# Design review: a nanobody against an archaeal HicA family toxin

The target is an archaeal HicA family toxin from a type II toxin-antitoxin system, and the sequence shown may be one domain of it. The site spans a helix face, neighboring strands and a loop.

Target sequence: MRVYLKTNLKMNRRNLKAIKVVKALEKMGCILVRQTDHGVIVENPKNKKSTNVPTHRDILAVWIYNNIIRQLEIDKEELEQYL

Starting nanobody (VHH, 117 residues): QLQLVESGGGLVQAGGSMRLSCAASGFIGDLAMGWHRQAPGKQRELVAKIFLSLTKYDDSVKGRFTISRDNTKNTVYLQMNSLKVEDTAVYYCAATRYVRGVKKTYWGQGTQVTVSS

The predicted pose of the binder on its target:
Amino acid sequence: MRVYLKTNLKMNRRNLKAIKVVKALEKMGCILVRQTDHGVIVENPKNKKSTNVPTHRDILAVWIYNNIIRQLEIDKEELEQYL
Amino acid sequence: QLQLVESGGGLVQAGGSMRLSCAASGFIGDLAMGWHRQAPGKQRELVAKIFLSLTKYDDSVKGRFTISRDNTKNTVYLQMNSLKVEDTAVYYCAATRYVRGVKKTYWGQGTQVTVSS
Repeated sequence: MRVYLKTNLKMNRRNLKAIKVVKALEKMGCILVRQTDHGVIVENPKNKKSTNVPTHRDILAVWIYNNIIRQLEIDKEELEQYL
Repeated sequence: QLQLVESGGGLVQAGGSMRLSCAASGFIGDLAMGWHRQAPGKQRELVAKIFLSLTKYDDSVKGRFTISRDNTKNTVYLQMNSLKVEDTAVYYCAATRYVRGVKKTYWGQGTQVTVSS
């Protein structure tokens, strides 16, 4: 519990600006499909999965960040190299 | 407060080319930037927009106009080719950011483009 909470706090504050996450997804090879009023639709071309990144928010909550990774079926460690 | 200043407008013959510039007072690399135009007696309309790697154009200008930017100069451009008399308008630069989920739009003063036949 204590280690889990400490790790989440450190990662959340440093790496989770919405714009930085979108740029990192592009560097991994994901494609920006379109901009909407609520964010940017991003697609993983390897599996055609897509999700919204809510760029109308400055900082992503950790659960949103983790959901993006899960929905695109991408490697979290690889994404974080580009953050 | 972000400030935007357009330049490059003027008089040009139909079929000609012109490049508009929009200088920003701050970093624009993570903003949605765009060009709008307003002809006399008409509503202001979107011409082109750019956000990250995404661009979008009004159908009336596709293939003739190109939006681009140079983030190191905090400048957005509109290259206008094959100009038509109906392109005559005041052209405005716009920038959009979200502040606590609220869309905030900044406008320049506009630059006149007049296309003569």

Numbering runs sequentially along each chain and follows no antibody scheme. All structures and outcomes here are computed predictions, unverified by experiment.

The target's helix presents Ile19, Val22, Lys23 and Glu26, its strands Leu32 through Gln35 and Val40, and its loop Thr55 through Asp58. The starting binder meets the helix and strands mainly with CDR2 residues Phe51, Leu52, Ser53 and Leu54, while its CDR3 reaches the loop. Each candidate is made from and compared with the reference, the best design so far.

## 1. D30E/Y98L

Applied to the starting design, D30E/Y98L is predicted to be roughly binding-neutral. In CDR1, Glu30 keeps the aspartate's contact with target Ile19 and adds a salt bridge to target Lys23. In CDR3, Leu98 still lies against target His56 but lacks the tyrosine's hydrogen bond to the target's Asp37 backbone. Gain and loss may cancel, and neither substitution is kept.

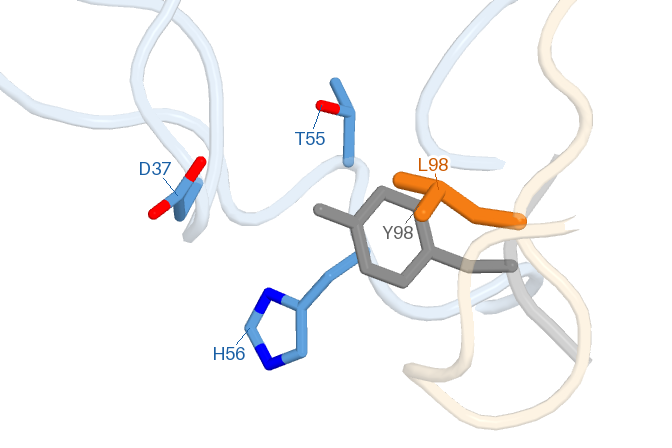
Y98L near target Asp37, Thr55 and His56, with the old side chain gray, the new one orange and target residues blue. Throughout, dashed lines are the polar contacts of just the one model drawn; the text counts only contacts that most of the models share.

## 2. F51L/K56T/R100G

With F51L/K56T/R100G in place, the binder is predicted to outbind the reference. Leu51 retains the phenylalanine's contacts with target Ile19 and Gln35 but leaves target Val40. Binder position 56, also in CDR2, has no lasting contact before or after. In CDR3, Gly100 grazes target Asp58, whereas arginine had no stable partner.

Glycine may let CDR3 approach more closely, though no single substitution can be credited. All three are carried forward.

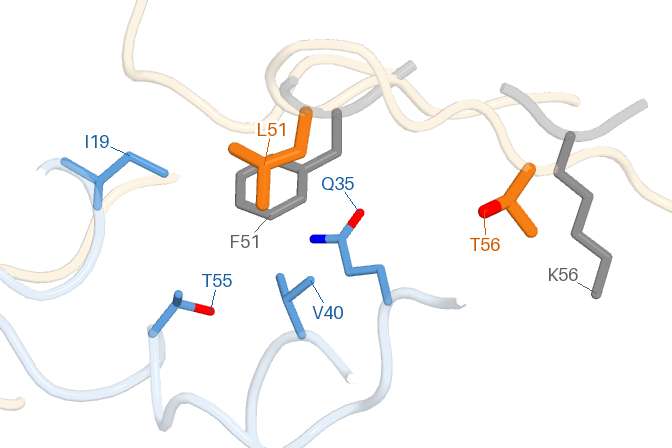
F51L and K56T with target Ile19, Gln35, Val40 and Thr55.

## 3. L54I

For L54I, the predicted direction of binding is downward. This CDR2 side chain stays against target Leu32 and Arg34 but trades target Gln35 for Val40. Both isomers are hydrophobic, so shape is the likely cause: branching nearer the backbone may fit these strands less well. Leu54 stays.

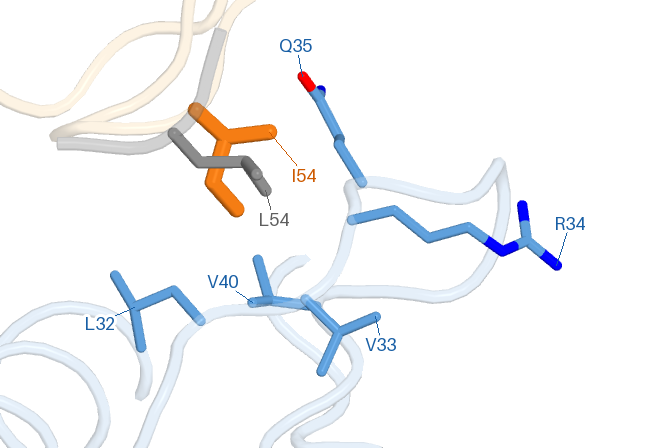
L54I beside target Leu32 through Gln35 and Val40.

## 4. Y98L/G101L

Taken as a pair, Y98L/G101L appears to disfavor binding in the model. In the reference, CDR3 residue Tyr98 rests on target His56 and Gly101 skims it. The candidate cannot be placed reliably on the target, so its contacts offer no explanation. Both substitutions are dropped.

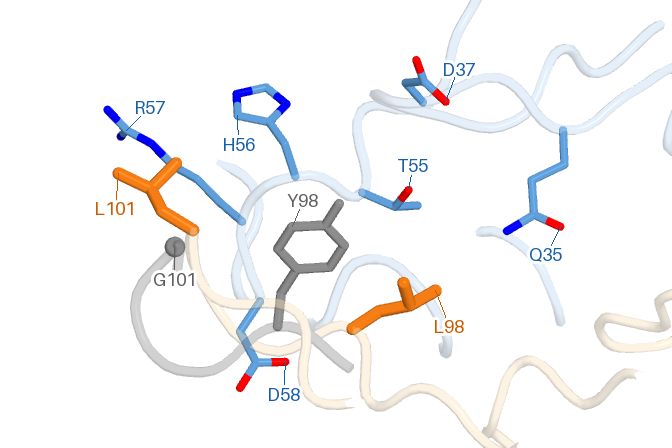
Y98L and G101L with target Gln35, Asp37 and Thr55 through Asp58.

## 5. G101A

With G101A, the binder is expected to bind the target better. Glycine brushes only target His56, while alanine also reaches target Arg57. Binder Tyr98 now spreads from target His56 onto Thr55, Arg57 and Asp58. Because alanine restricts the backbone, it may settle CDR3 against the target loop. This candidate becomes the reference.

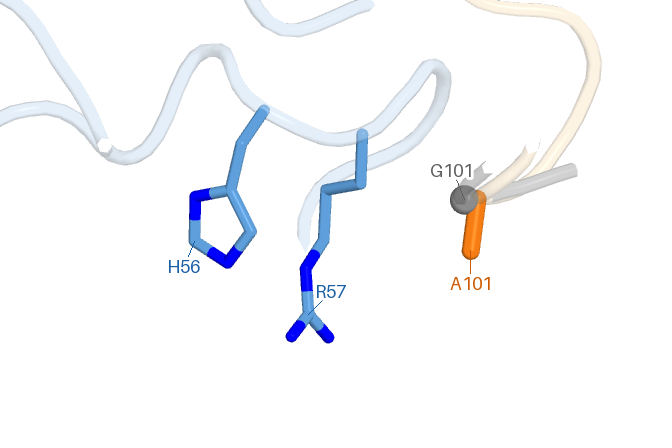
G101A next to target His56 and Arg57.

## 6. L54Y/T56Y/G100Y

Applied to the reference, L54Y/T56Y/G100Y strongly disfavors predicted binding. Beforehand, binder Leu54 covers target Leu32, Arg34 and Gln35, binder Thr56 has no lasting contact, and Gly100 hydrogen-bonds to target Asp58, backbone to backbone. Afterward, no dependable bound arrangement emerges. The bulky rings may crowd the interface, but their effects cannot be separated, and none is kept.

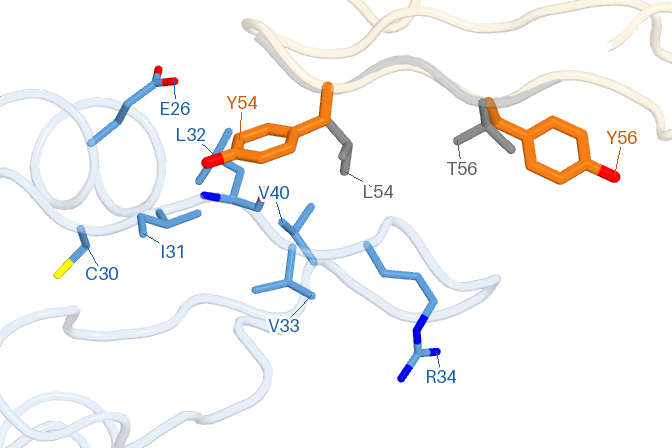
L54Y and T56Y, laid onto the earlier design's pose, near target Glu26, Leu32, Arg34 and Val40.

## 7. L52Q

With L52Q in place, the binder is predicted to fall far short of the reference. Leu52 sits between the target's helix and strand, against its Ile19, Val22, Lys23 and Leu32. The model finds no convincing placement for the glutamine variant. A polar amide probably pays too much to shed water in this largely nonpolar patch, and Leu52 is retained.

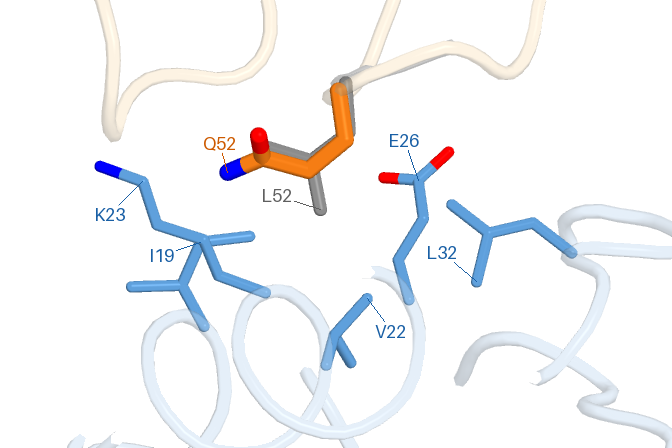
L52Q among target Ile19, Val22, Lys23, Glu26 and Leu32.

## 8. L52M/Y98I/G100E

For L52M/Y98I/G100E, predicted binding moves sharply downward. Met52 keeps the leucine's partners and adds target Glu26. Ile98 gives up the tyrosine's broad packing on the target loop for contact with target Ile19 and a backbone hydrogen bond to target Thr55. The backbone bond from binder position 100 shifts from target Asp58 to Thr55.

Binder Ser53, Leu54 and Val99 gain contacts, while binder Lys49 loses target Gln35 and binder Leu51 loses target Ile19. The pattern suggests a displaced CDR3 that the new contacts cannot make up for. The reference stands.

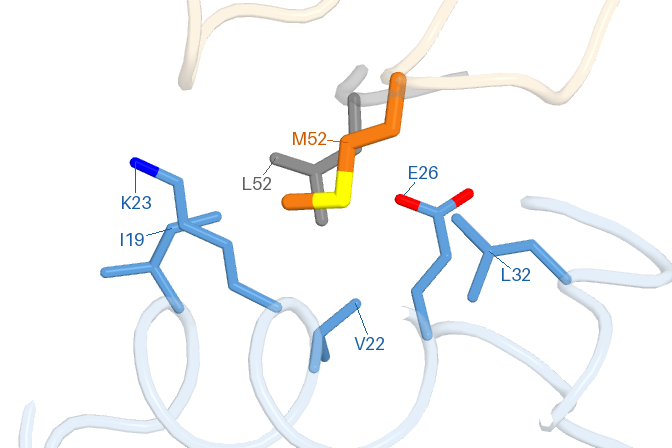
L52M with target Ile19, Val22, Lys23, Glu26 and Leu32.

## 9. A32T

Taken on its own, A32T is predicted to favor binding. Binder Ala32, in CDR1, only just reaches target Gln35, whereas threonine hydrogen-bonds to it. A small hydroxyl-bearing side chain seems well matched to that amide, and the substitution is carried forward.

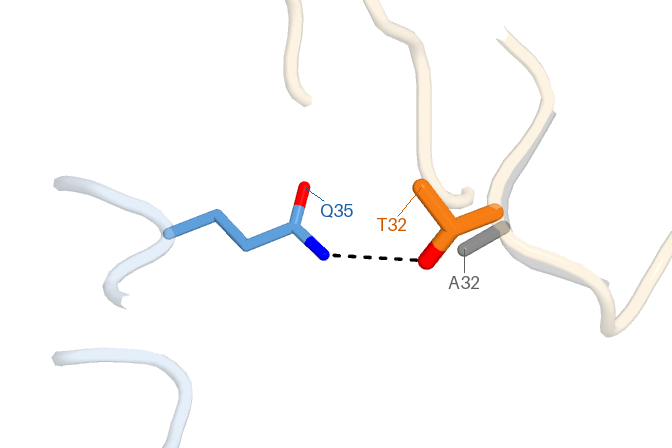
A32T beside target Gln35.

## 10. K104E

With K104E, the binder is expected to bind about as well as the reference. Neither side chain at this CDR3 position engages the target consistently, which may be why reversing the charge matters so little. Lys104 stays.

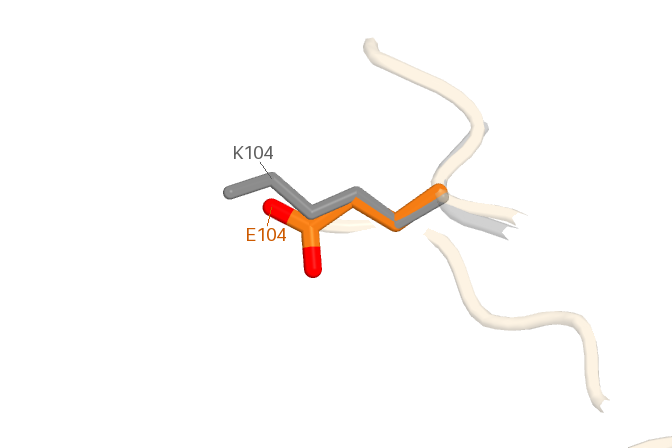
K104E, with no target residue near enough to draw.

## 11. Y98K

Applied to the reference, Y98K disfavors modelled binding. Tyr98 lies along target Thr55 through Asp58. Lysine hydrogen-bonds to the backbone of target Thr55 and His56 but packs only against the latter, and binder Lys49 loses target Gln35. The new bonds apparently do not repay these losses, so the reference is unchanged.

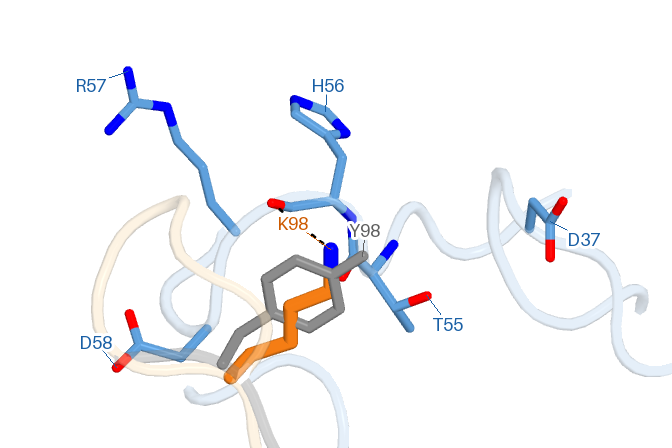
Y98K with target Asp37 and Thr55 through Asp58.

## 12. T32Y

With T32Y in place, the binder is predicted to underperform the reference. The longer side chain reaches target Thr55, packing and hydrogen-bonding there, but abandons the bond to target Gln35. A compact residue may fit this position better, and binder Thr32 remains.

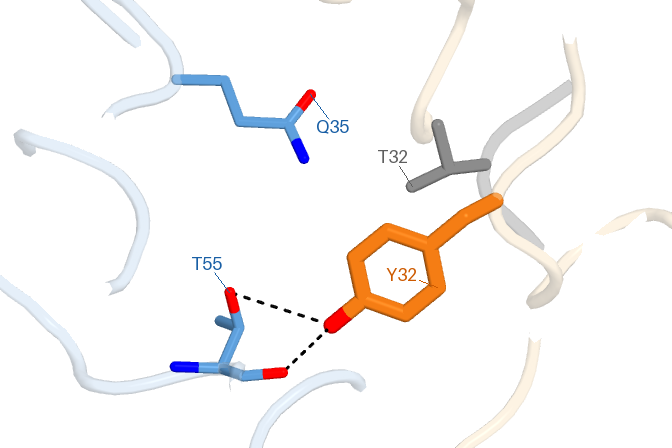
T32Y with target Gln35 and Thr55.

## 13. G100H

For G100H, the computed direction of binding is downward. Gly100 uses its backbone to hydrogen-bond with target Asp58. Histidine holds no persistent contact, and binder Tyr98 slips off target Arg57. The close approach may depend on glycine's small size or backbone freedom, and Gly100 is kept.

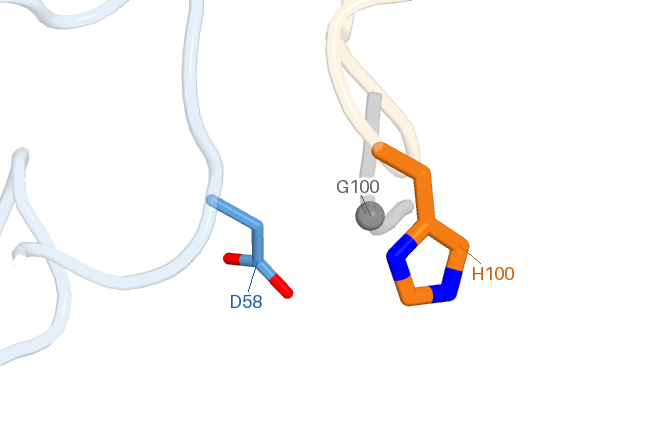
G100H near target Asp58.

## 14. Y98S/V99A

Taken together, Y98S/V99A is predicted to disfavor binding by a large margin. Ser98 hydrogen-bonds to the backbone of target Thr55 and His56, but the tyrosine's packing shrinks to target Arg57 alone. Binder position 99 grazes target Asp58 either way.

Elsewhere, Gly100 loses a hydrogen bond to target Asp58, and binder Lys49 leaves target Gln35. Trimming adjacent side chains may loosen CDR3. Neither substitution is kept.

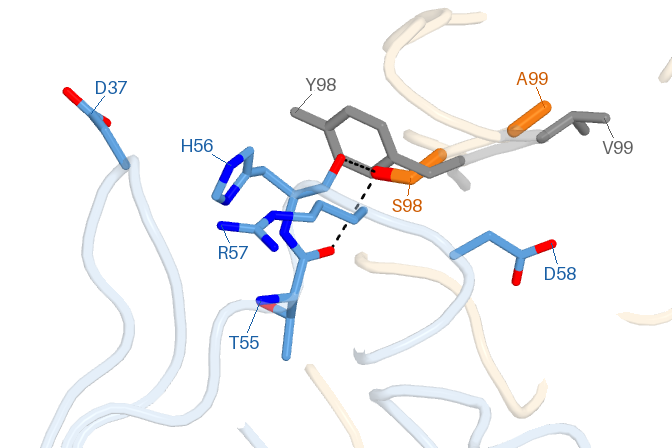
Y98S and V99A with target Asp37 and Thr55 through Asp58.

## 15. G29S

With G29S, predicted binding is about the same. In CDR1, serine lightly touches target Lys23 where glycine had no regular contact, and binder Asp30 gains a salt bridge to that lysine. As in candidate 1, such a bridge brings no evident benefit, perhaps because water competes for the charges. Gly29 stays.

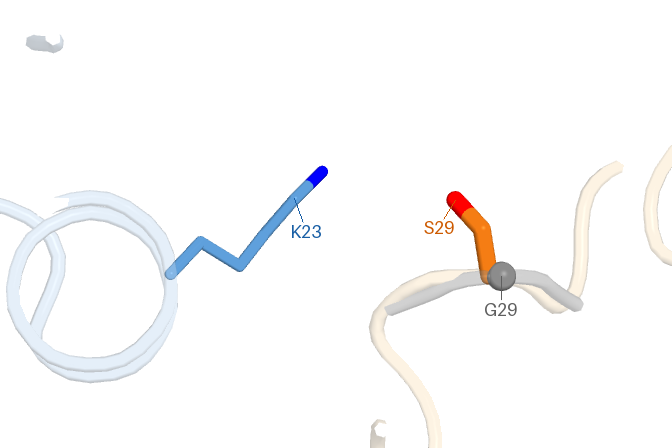
G29S near target Lys23.

## 16. T32N/T56N/A101G

Applied to the reference, T32N/T56N/A101G disfavors computed binding. Binder Asn32 preserves the hydrogen bond to target Gln35, and binder Asn56, like the threonine, only brushes that residue. Gly101 still skims target His56 but exchanges target Arg57 for Asp58.

The losses lie elsewhere: binder Lys49 leaves target Gln35, Tyr98 leaves target Arg57, and Gly100 loses its bond to the target's Asp58 backbone. This fits Ala101 steadying CDR3, though the asparagines may contribute. The reference stands.

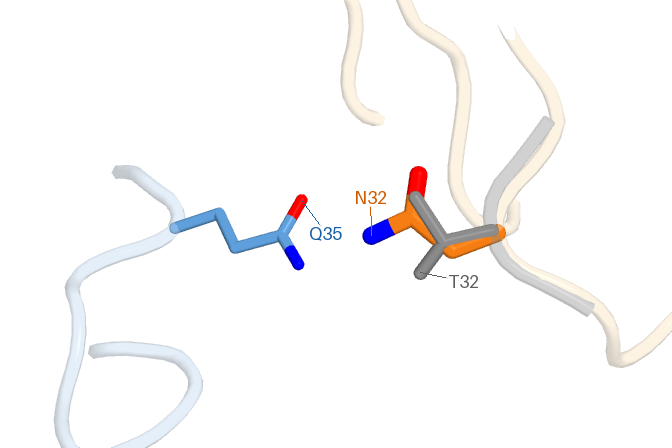
T32N beside target Gln35.

## 17. T96E/Y98T

With T96E/Y98T in place, the binder is predicted to outbind the reference. CDR3 position 96 has no sustained target contact in either form, and Thr98 keeps only target Arg57 from the tyrosine's broad footprint.

The contacts do not explain the gain. Glu96 might complement the positively charged target at a distance, or threonine might favor a useful CDR3 shape, but neither is tested alone. Both are carried forward.

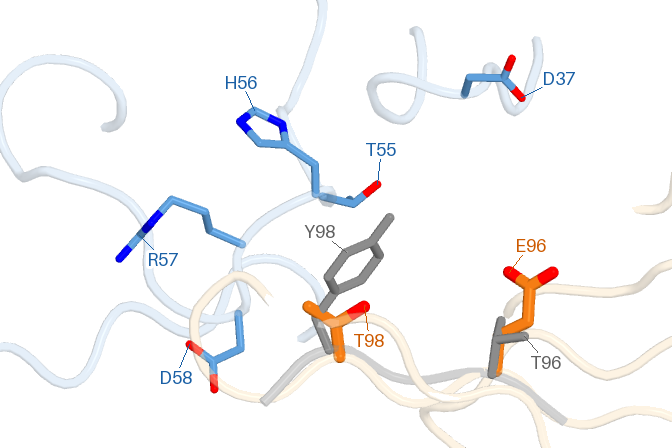
Y98T and T96E with target Asp37 and Thr55 through Asp58.

## 18. L52M

For L52M, predicted binding shows no clear movement. Methionine meets target Ile19, Val22, Lys23 and Leu32 just as leucine does, and binder Ser53 adds a backbone hydrogen bond to target Glu26. The patch seems to accept either nonpolar side chain, which suggests that candidate 8 suffers from its CDR3 substitutions. Leu52 stays.

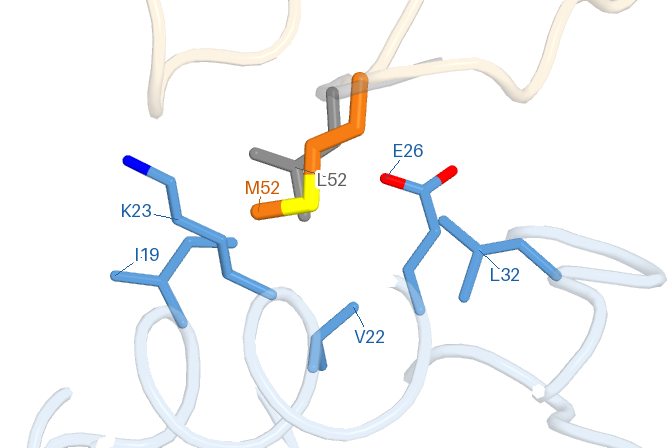
L52M among target Ile19, Val22, Lys23, Glu26 and Leu32.

## The final design and what the target wants

Candidate 17 is the best overall, carrying A32T/F51L/K56T/T96E/Y98T/R100G/G101A. It is predicted to bind far better than the starting design, with moderate confidence in the modelled interface.

Final sequence: QLQLVESGGGLVQAGGSMRLSCAASGFIGDLTMGWHRQAPGKQRELVAKILLSLTTYDDSVKGRFTISRDNTKNTVYLQMNSLKVEDTAVYYCAAERTVGAVKKTYWGQGTQVTVSS

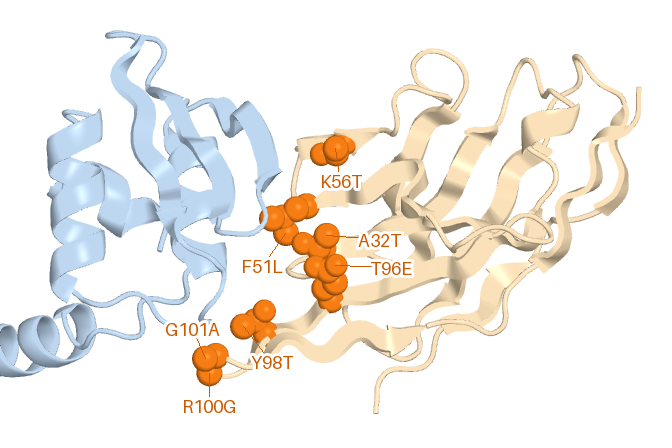
The final complex, with the target pale blue, the binder pale orange and side chains that differ from the start as orange spheres.

The predictions favor a hydrophobic CDR2 across the target's helix and strands, with leucine or methionine at binder position 52 and leucine at 54. Binder Leu51 on target Ile19 and Gln35, and binder Ser53 bonded to target Glu26, complete this surface, though neither is tested alone. Target Gln35 is well served by a hydrogen bond from the binder's small, polar Thr32, and losing its contact with binder Lys49 repeatedly accompanies weaker predicted binding.

In CDR3, they favor Gly100, whose backbone bonds to target Asp58, and Ala101 against target Arg57. Binder position 98 depends on context and need not be aromatic, since threonine does well alongside Glu96.

The predictions argue against glutamine at binder position 52, isoleucine at 54, tyrosine at 32, lysine at 98 and bulky side chains at 100. New contacts appear to be worth little when they displace those that seat CDR2 and CDR3.